Variants of a nanobody against YacC

The starting design is a nanobody modelled against a mostly helical surface of YacC, from Morganellaceae.

Target sequence: MRKITLFIYVLALFGFTHPAKALSESQAEDLADLTAIYIYLKHDCGYDKIQNTQIQRAIVYFAQRQKWDLSNYDNQLMLKLNQLGYDDLKGINLPNEFKCRSLARNFLSLLTYVK

Starting design: EVQLVESGGGLVQPGGSLRLSCAASGFTFSDYLMSWVRQAPGKGLEWVADIDGEDDSIYYVDSVKGRFTISRDNAKKSLYLQMNSLRAEDTAVYYCARLELKEGMPLFLFHRGQGTLVTVSS

Numbering runs sequentially along each chain, without an antibody scheme, and residues are the binder's unless marked as the target's. In CDR3, Leu101 and Phe108 flank target Gln56, while Pro106 rests against target Ile39, Gln83 and Tyr86. CDR2 gathers around target Arg57, which forms a salt bridge with Asp50, and framework Trp47 lies on target Val60 and Gln64. All structures and binding outcomes here are predictions, with no experiment behind them.

Variant 1. If Leu33 to Tyr and Pro106 to Val were made, predicted binding would be severely compromised. No reliable pose emerges. Leu33 normally sits against target Thr53, Gln56 and Arg57, where tyrosine may be too bulky, but either mutation could be responsible. The start remains the incumbent.

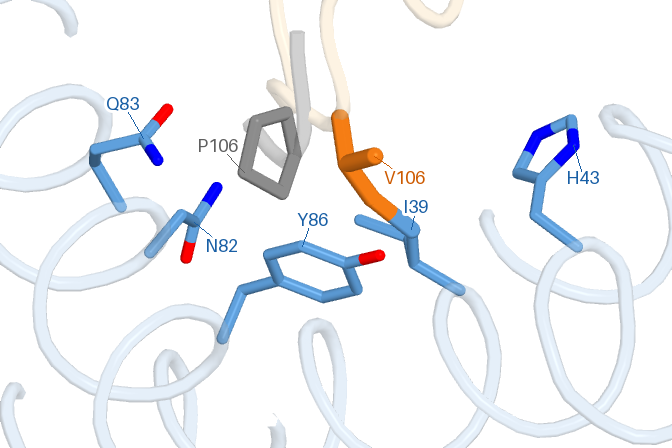
Pro106 to Val is shown near target Ile39, Gln83 and Tyr86, with the old side chain gray, the new one orange and target residues blue. Each close-up shows one of several predicted models, with close polar atoms joined by dashes; the description keeps to bonds found in a majority of the models.

Variant 2. When Leu101 to Ala and Leu109 to Met are introduced, predicted binding holds steady. Alanine gives up packing against target Ile39, Asn52 and Ile55, while methionine keeps target Asn75 and reaches target Leu79. Gain and loss may offset each other, and neither mutation is kept.

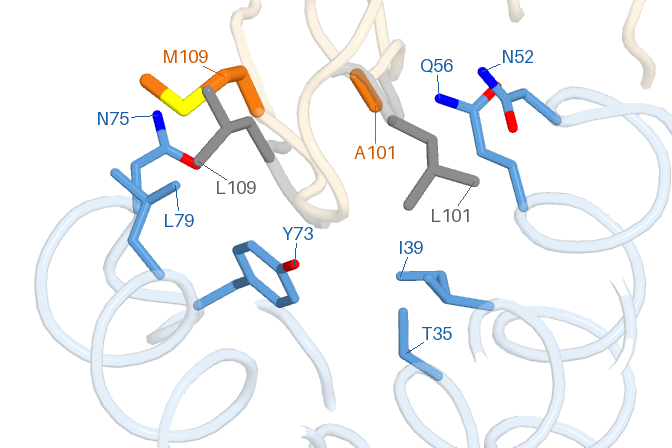
Leu101 to Ala and Leu109 to Met appear with target Ile39, Gln56, Asn75 and Leu79.

Variant 3. If Leu33 to Phe, Asp52 to Glu and Tyr59 to Trp are made, binding is expected to be far poorer. The complex cannot be placed with confidence. Each mutation enlarges a side chain facing target Thr53 or Arg57, so crowding is plausible.

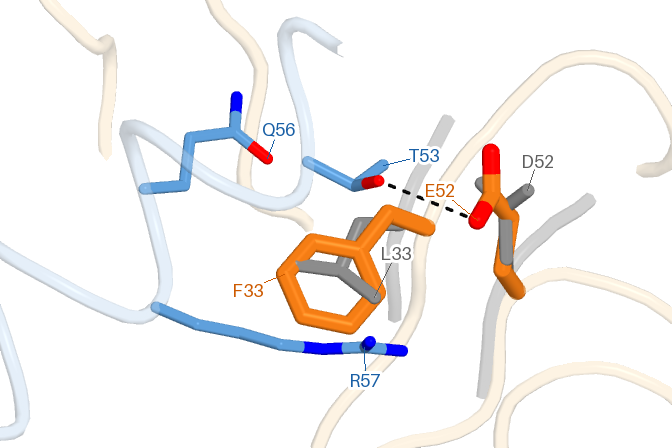
Leu33 to Phe and Asp52 to Glu appear beside target Thr53, Gln56 and Arg57.

Variant 4. If Asp52 to Tyr, Glu100 to Asp and Phe108 to Trp were made, modelled binding would suffer badly. There is no dependable pose to inspect. Phe108 fits among target Thr35, Gln56, Ile59 and Tyr73, a space perhaps too tight for tryptophan, though that mutation is not isolated.

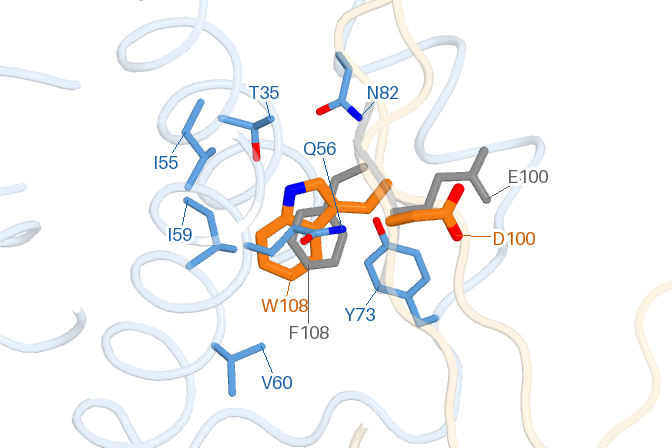
Phe108 to Trp and Glu100 to Asp are drawn with target Gln56, Ile59 and Tyr73.

Variant 5. When Lys102 to Asn and Leu107 to Val enter the incumbent, predicted binding improves. Asn102 only grazes target Ile39, and Val107 keeps target Leu79 while releasing target Asn82. The gain appears at unchanged Glu103, which now forms a salt bridge with target Lys42 and a hydrogen bond with target Asn52. Removing the neighbouring positive charge may free the glutamate to pair with the target. Both mutations are carried forward.

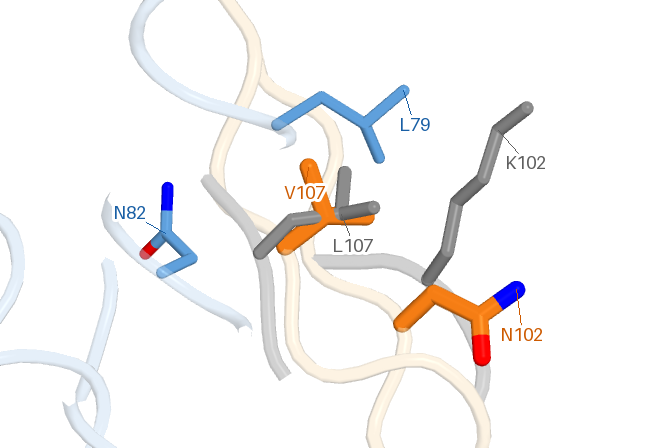
Leu107 to Val and Lys102 to Asn are shown with target Leu79 and Asn82.

Variant 6. If Ile58 to Thr is made, binding is predicted to be better. Either side chain only brushes target Arg57, so local contacts do not explain the result. Elsewhere, Tyr59 gains packing against target Val114 and Leu109 against target Leu79, suggesting a small shift in seating. Thr58 joins the incumbent.

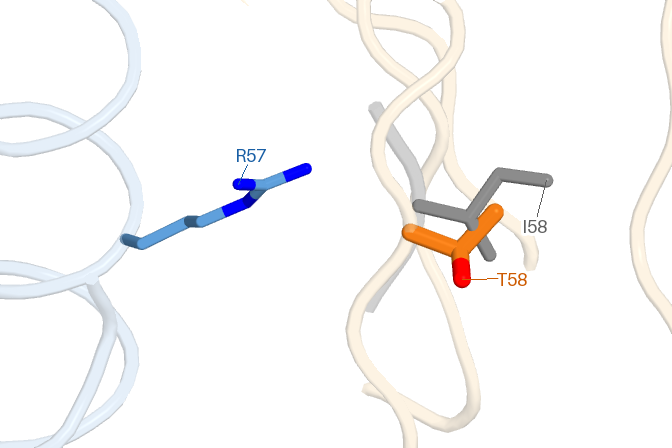
Ile58 to Thr is shown beside target Arg57.

Variant 7. If Leu101 to Val were made, predicted binding would be heavily compromised. Valine loses target Ile39 but adds a backbone hydrogen bond to target Asn52. Meanwhile Glu103 lets go of that asparagine, and Glu100 loses its backbone bond to target Gln56. Since alanine is tolerated in variant 2, albeit in another background, branching near the backbone seems a likelier cause than lost bulk.

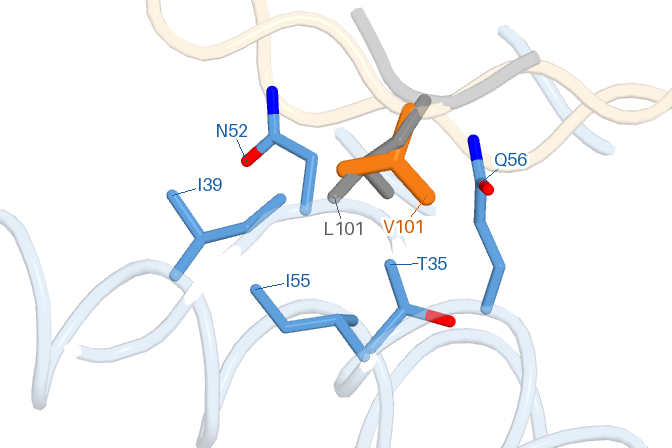
Leu101 to Val appears among target Ile39, Asn52, Ile55 and Gln56.

Variant 8. When Glu103 to Leu and Phe108 to Glu are introduced, predicted binding declines steeply. No convincing pose remains. Leucine cannot pair with target Lys42, and glutamate would bring a charge to where the ring meets target Ile59 and Val60. Either mismatch could account for the loss.

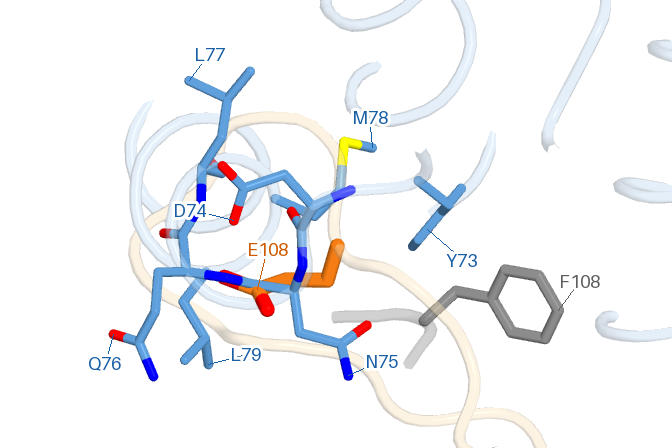
Phe108 to Glu is overlaid on the earlier design's pose, with target Tyr73, Asn75 and Leu79.

Variant 9. If Thr58 to Ser, Leu101 to Pro and Phe110 to Tyr are made, binding is expected to be much poorer. The binder's placement becomes uncertain. Proline may distort CDR3 beside target Asn52 and Gln56, and tyrosine adds a hydroxyl to a ring lying against target Tyr73, but their effects cannot be separated.

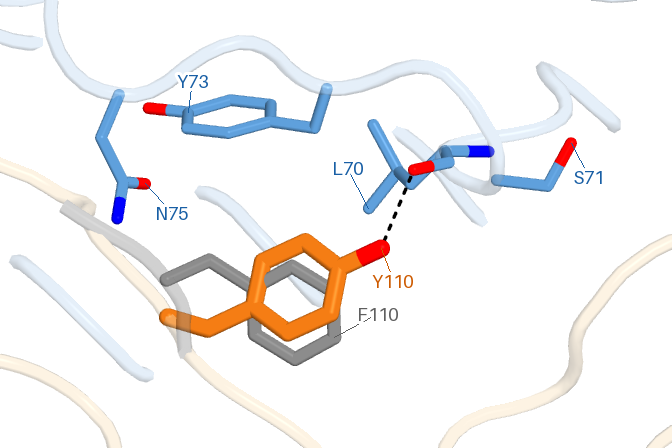
Phe110 to Tyr is drawn with target Leu70, Ser71, Tyr73 and Asn75.

Variant 10. If Pro106 to Phe, Val107 to Lys and Leu109 to Thr were made, predicted binding would be improved. Phe106 keeps proline's contacts and adds packing against target Asn82 and Gln83, plausibly because its broad ring covers more of that helix. Lys107 retains only target Leu79, and Thr109 only target Asn75. Leu101 slips off target Ile39 and Phe108 stops packing against target Tyr73, but Trp47, Asp50 and Tyr59 all engage target Tyr61. The mutations are carried forward together, sharing the credit.

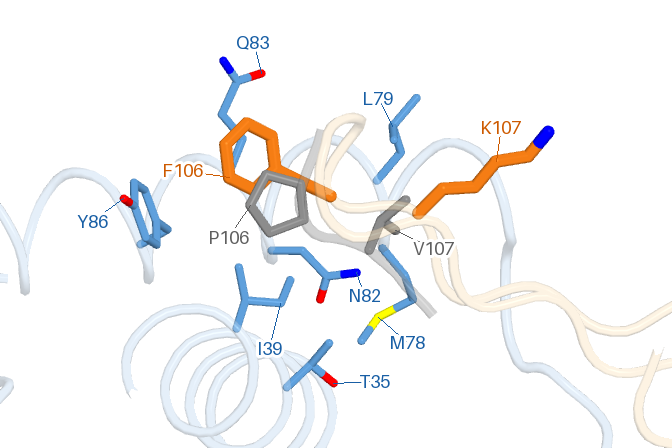
Pro106 to Phe and Val107 to Lys appear with target Ile39, Leu79, Asn82, Gln83 and Tyr86.

Variant 11. When Ile51 to Pro, Phe108 to Leu and Phe110 to Asp are introduced into the incumbent, modelled binding falls sharply. No trustworthy pose is found. Aspartate seems ill suited to replace a ring resting on target Leu70 and Tyr73, though losing the Phe108 ring or straining CDR2 with proline could also matter.

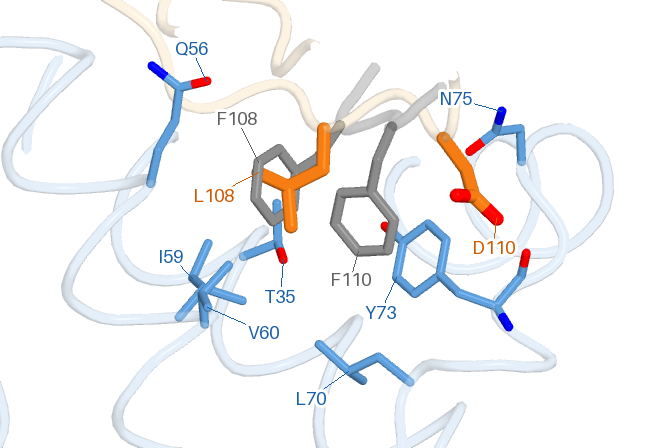
Phe108 to Leu and Phe110 to Asp are overlaid on the earlier design's pose, near target Ile59, Leu70 and Tyr73.

Variant 12. If Leu99 to Tyr is made, binding is predicted to be far poorer. Tyrosine keeps target Gln56 and reaches target Val60, yet Trp47, Asp50 and Val61 all lose target Tyr61. The larger ring may wedge the surfaces apart, gaining a local contact at the expense of the neighbouring patch.

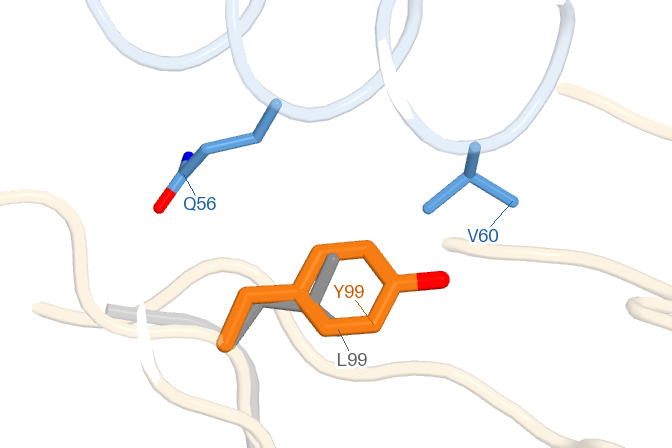
Leu99 to Tyr is shown with target Gln56 and Val60.

Variant 13. If Tyr59 to Ser were made, predicted binding would be compromised. The tyrosine spans target Arg57, Tyr61 and Val114, whereas serine scarcely reaches the arginine. Trp47, Asp50 and Val61 again lose target Tyr61, suggesting that the ring at binder position 59 supports this cluster.

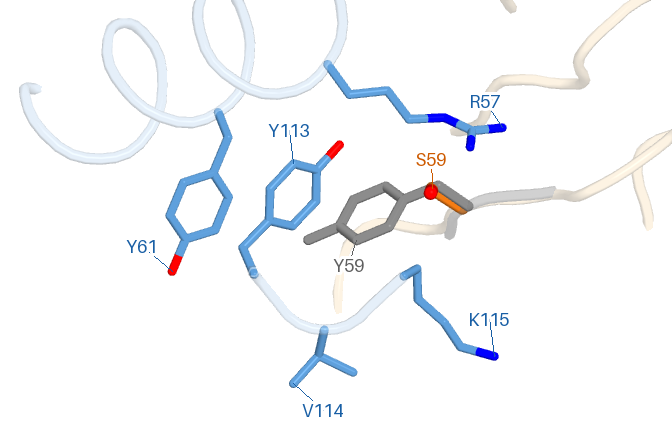
Tyr59 to Ser appears beside target Arg57, Tyr61 and Val114.

Variant 14. When Tyr59 to Phe, Glu103 to Gly and Phe106 to Asn are introduced, predicted binding declines greatly. Glycine forfeits the salt bridge to target Lys42 and the hydrogen bond to target Asn52. Asn106 gains a hydrogen bond to target Gln83 but leaves target Ile39, and the cluster around target Tyr61 comes apart. These losses probably combine.

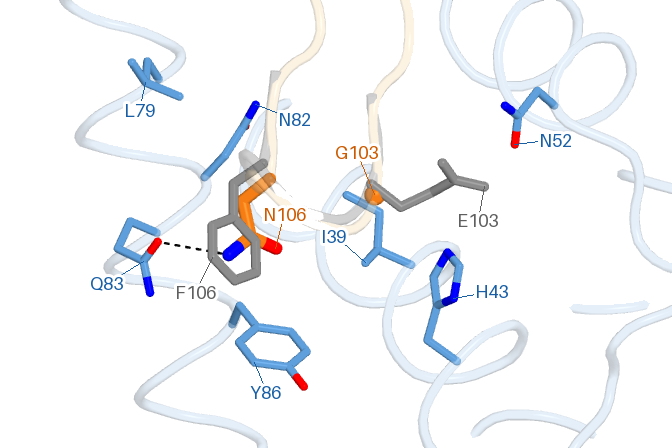
Phe106 to Asn and Glu103 to Gly are drawn with target Ile39, His43, Asn52 and Gln83.

Variant 15. If Leu101 to Gln, Met105 to Val and Phe108 to Val are made, binding is expected to be much poorer. The binder finds no well-defined position. Valine may be too short to replace Phe108 against target Ile59 and Val60, and glutamine brings a polar group toward target Ile55, but neither is tested alone.

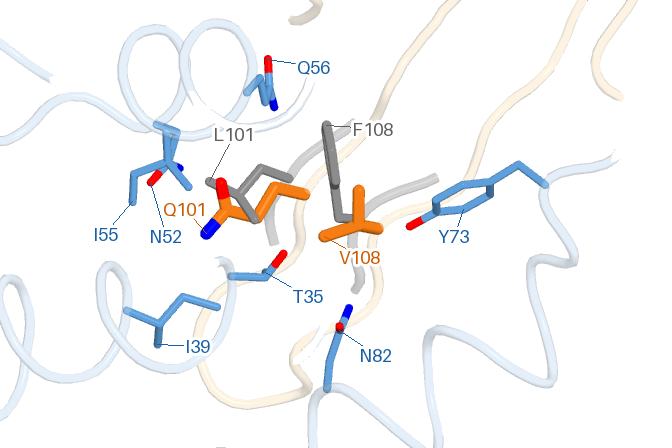
Phe108 to Val and Leu101 to Gln appear with target Asn52, Ile55, Gln56 and Tyr73.

Variant 16. If Asp55 to Tyr and Tyr59 to Phe were made, predicted binding would be essentially untouched. Binder position 55 makes no lasting contact either way, though Asp52 loses target Thr53. Phe59 keeps target Arg57, Tyr61 and Val114, so the hydroxyl looks dispensable, which points to the CDR3 mutations as the likelier trouble in variant 14. The incumbent stays.

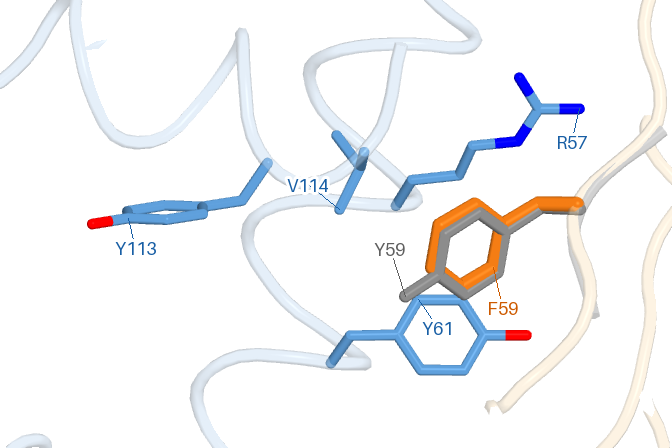
Tyr59 to Phe is shown with target Arg57, Tyr61 and Val114.

Variant 17. When Ile51 to Trp, Ser57 to Gln and Phe108 to Ser are introduced, modelled binding drops steeply. Gln57 loses the serine's hydrogen bonds to target Arg57. Ser108 forms hydrogen bonds with target Tyr73 and Asn82 but abandons the packing against target Gln56, Ile59 and Val60. Contacts with target Tyr61 also go, and new ones from Glu54 to target Gln51 and Asn52 apparently cannot compensate.

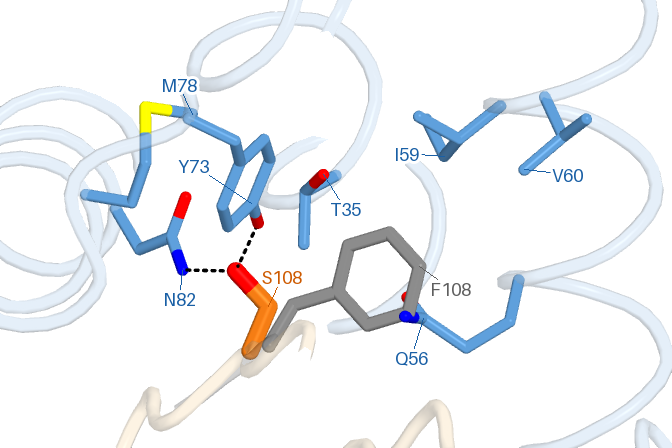
Phe108 to Ser is drawn among target Gln56, Ile59, Val60, Tyr73 and Asn82.

Variant 10 ranks highest overall, with a confidently modelled interface and far better predicted binding than the start. It carries Ile58 to Thr, Lys102 to Asn, Pro106 to Phe, Leu107 to Lys and Leu109 to Thr.

Final design: EVQLVESGGGLVQPGGSLRLSCAASGFTFSDYLMSWVRQAPGKGLEWVADIDGEDDSTYYVDSVKGRFTISRDNAKKSLYLQMNSLRAEDTAVYYCARLELNEGMFKFTFHRGQGTLVTVSS

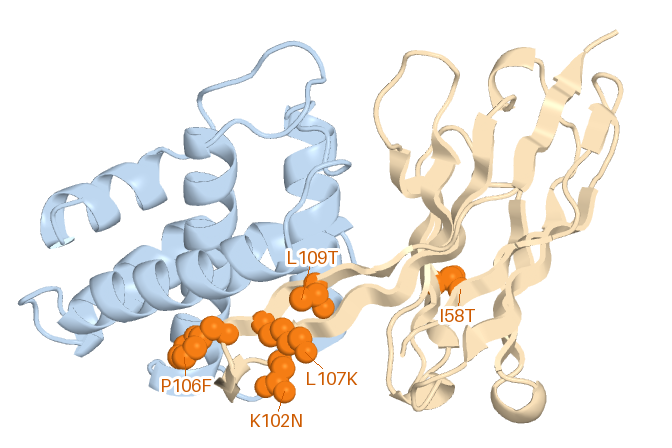
The final complex shows the target in pale blue and the binder in pale orange, with side chains that differ from the start as orange spheres.

Against YacC, the predictions favor a CDR3 that presents aromatic rings: Phe106 against target Ile39, Gln83 and Tyr86, Phe108 against target Gln56, Ile59 and Val60, and Phe110 against target Leu70 and Tyr73. Each also anchors the loop through a backbone hydrogen bond. Every variant replacing Phe108 or Phe110 fares far worse, although always alongside other mutations. An acidic side chain at binder position 103 suits target Lys42.

On the CDR2 side, the predictions favor Asp50 and Ser57 bonding to target Arg57, threonine over isoleucine at binder position 58, and tyrosine or phenylalanine at 59, joining Trp47 around target Tyr61. They argue against tyrosine in place of Leu99, valine in place of Leu101 and serine in place of Tyr59, and more broadly against gaining a local contact by disturbing the network around target Tyr61 or Asn52.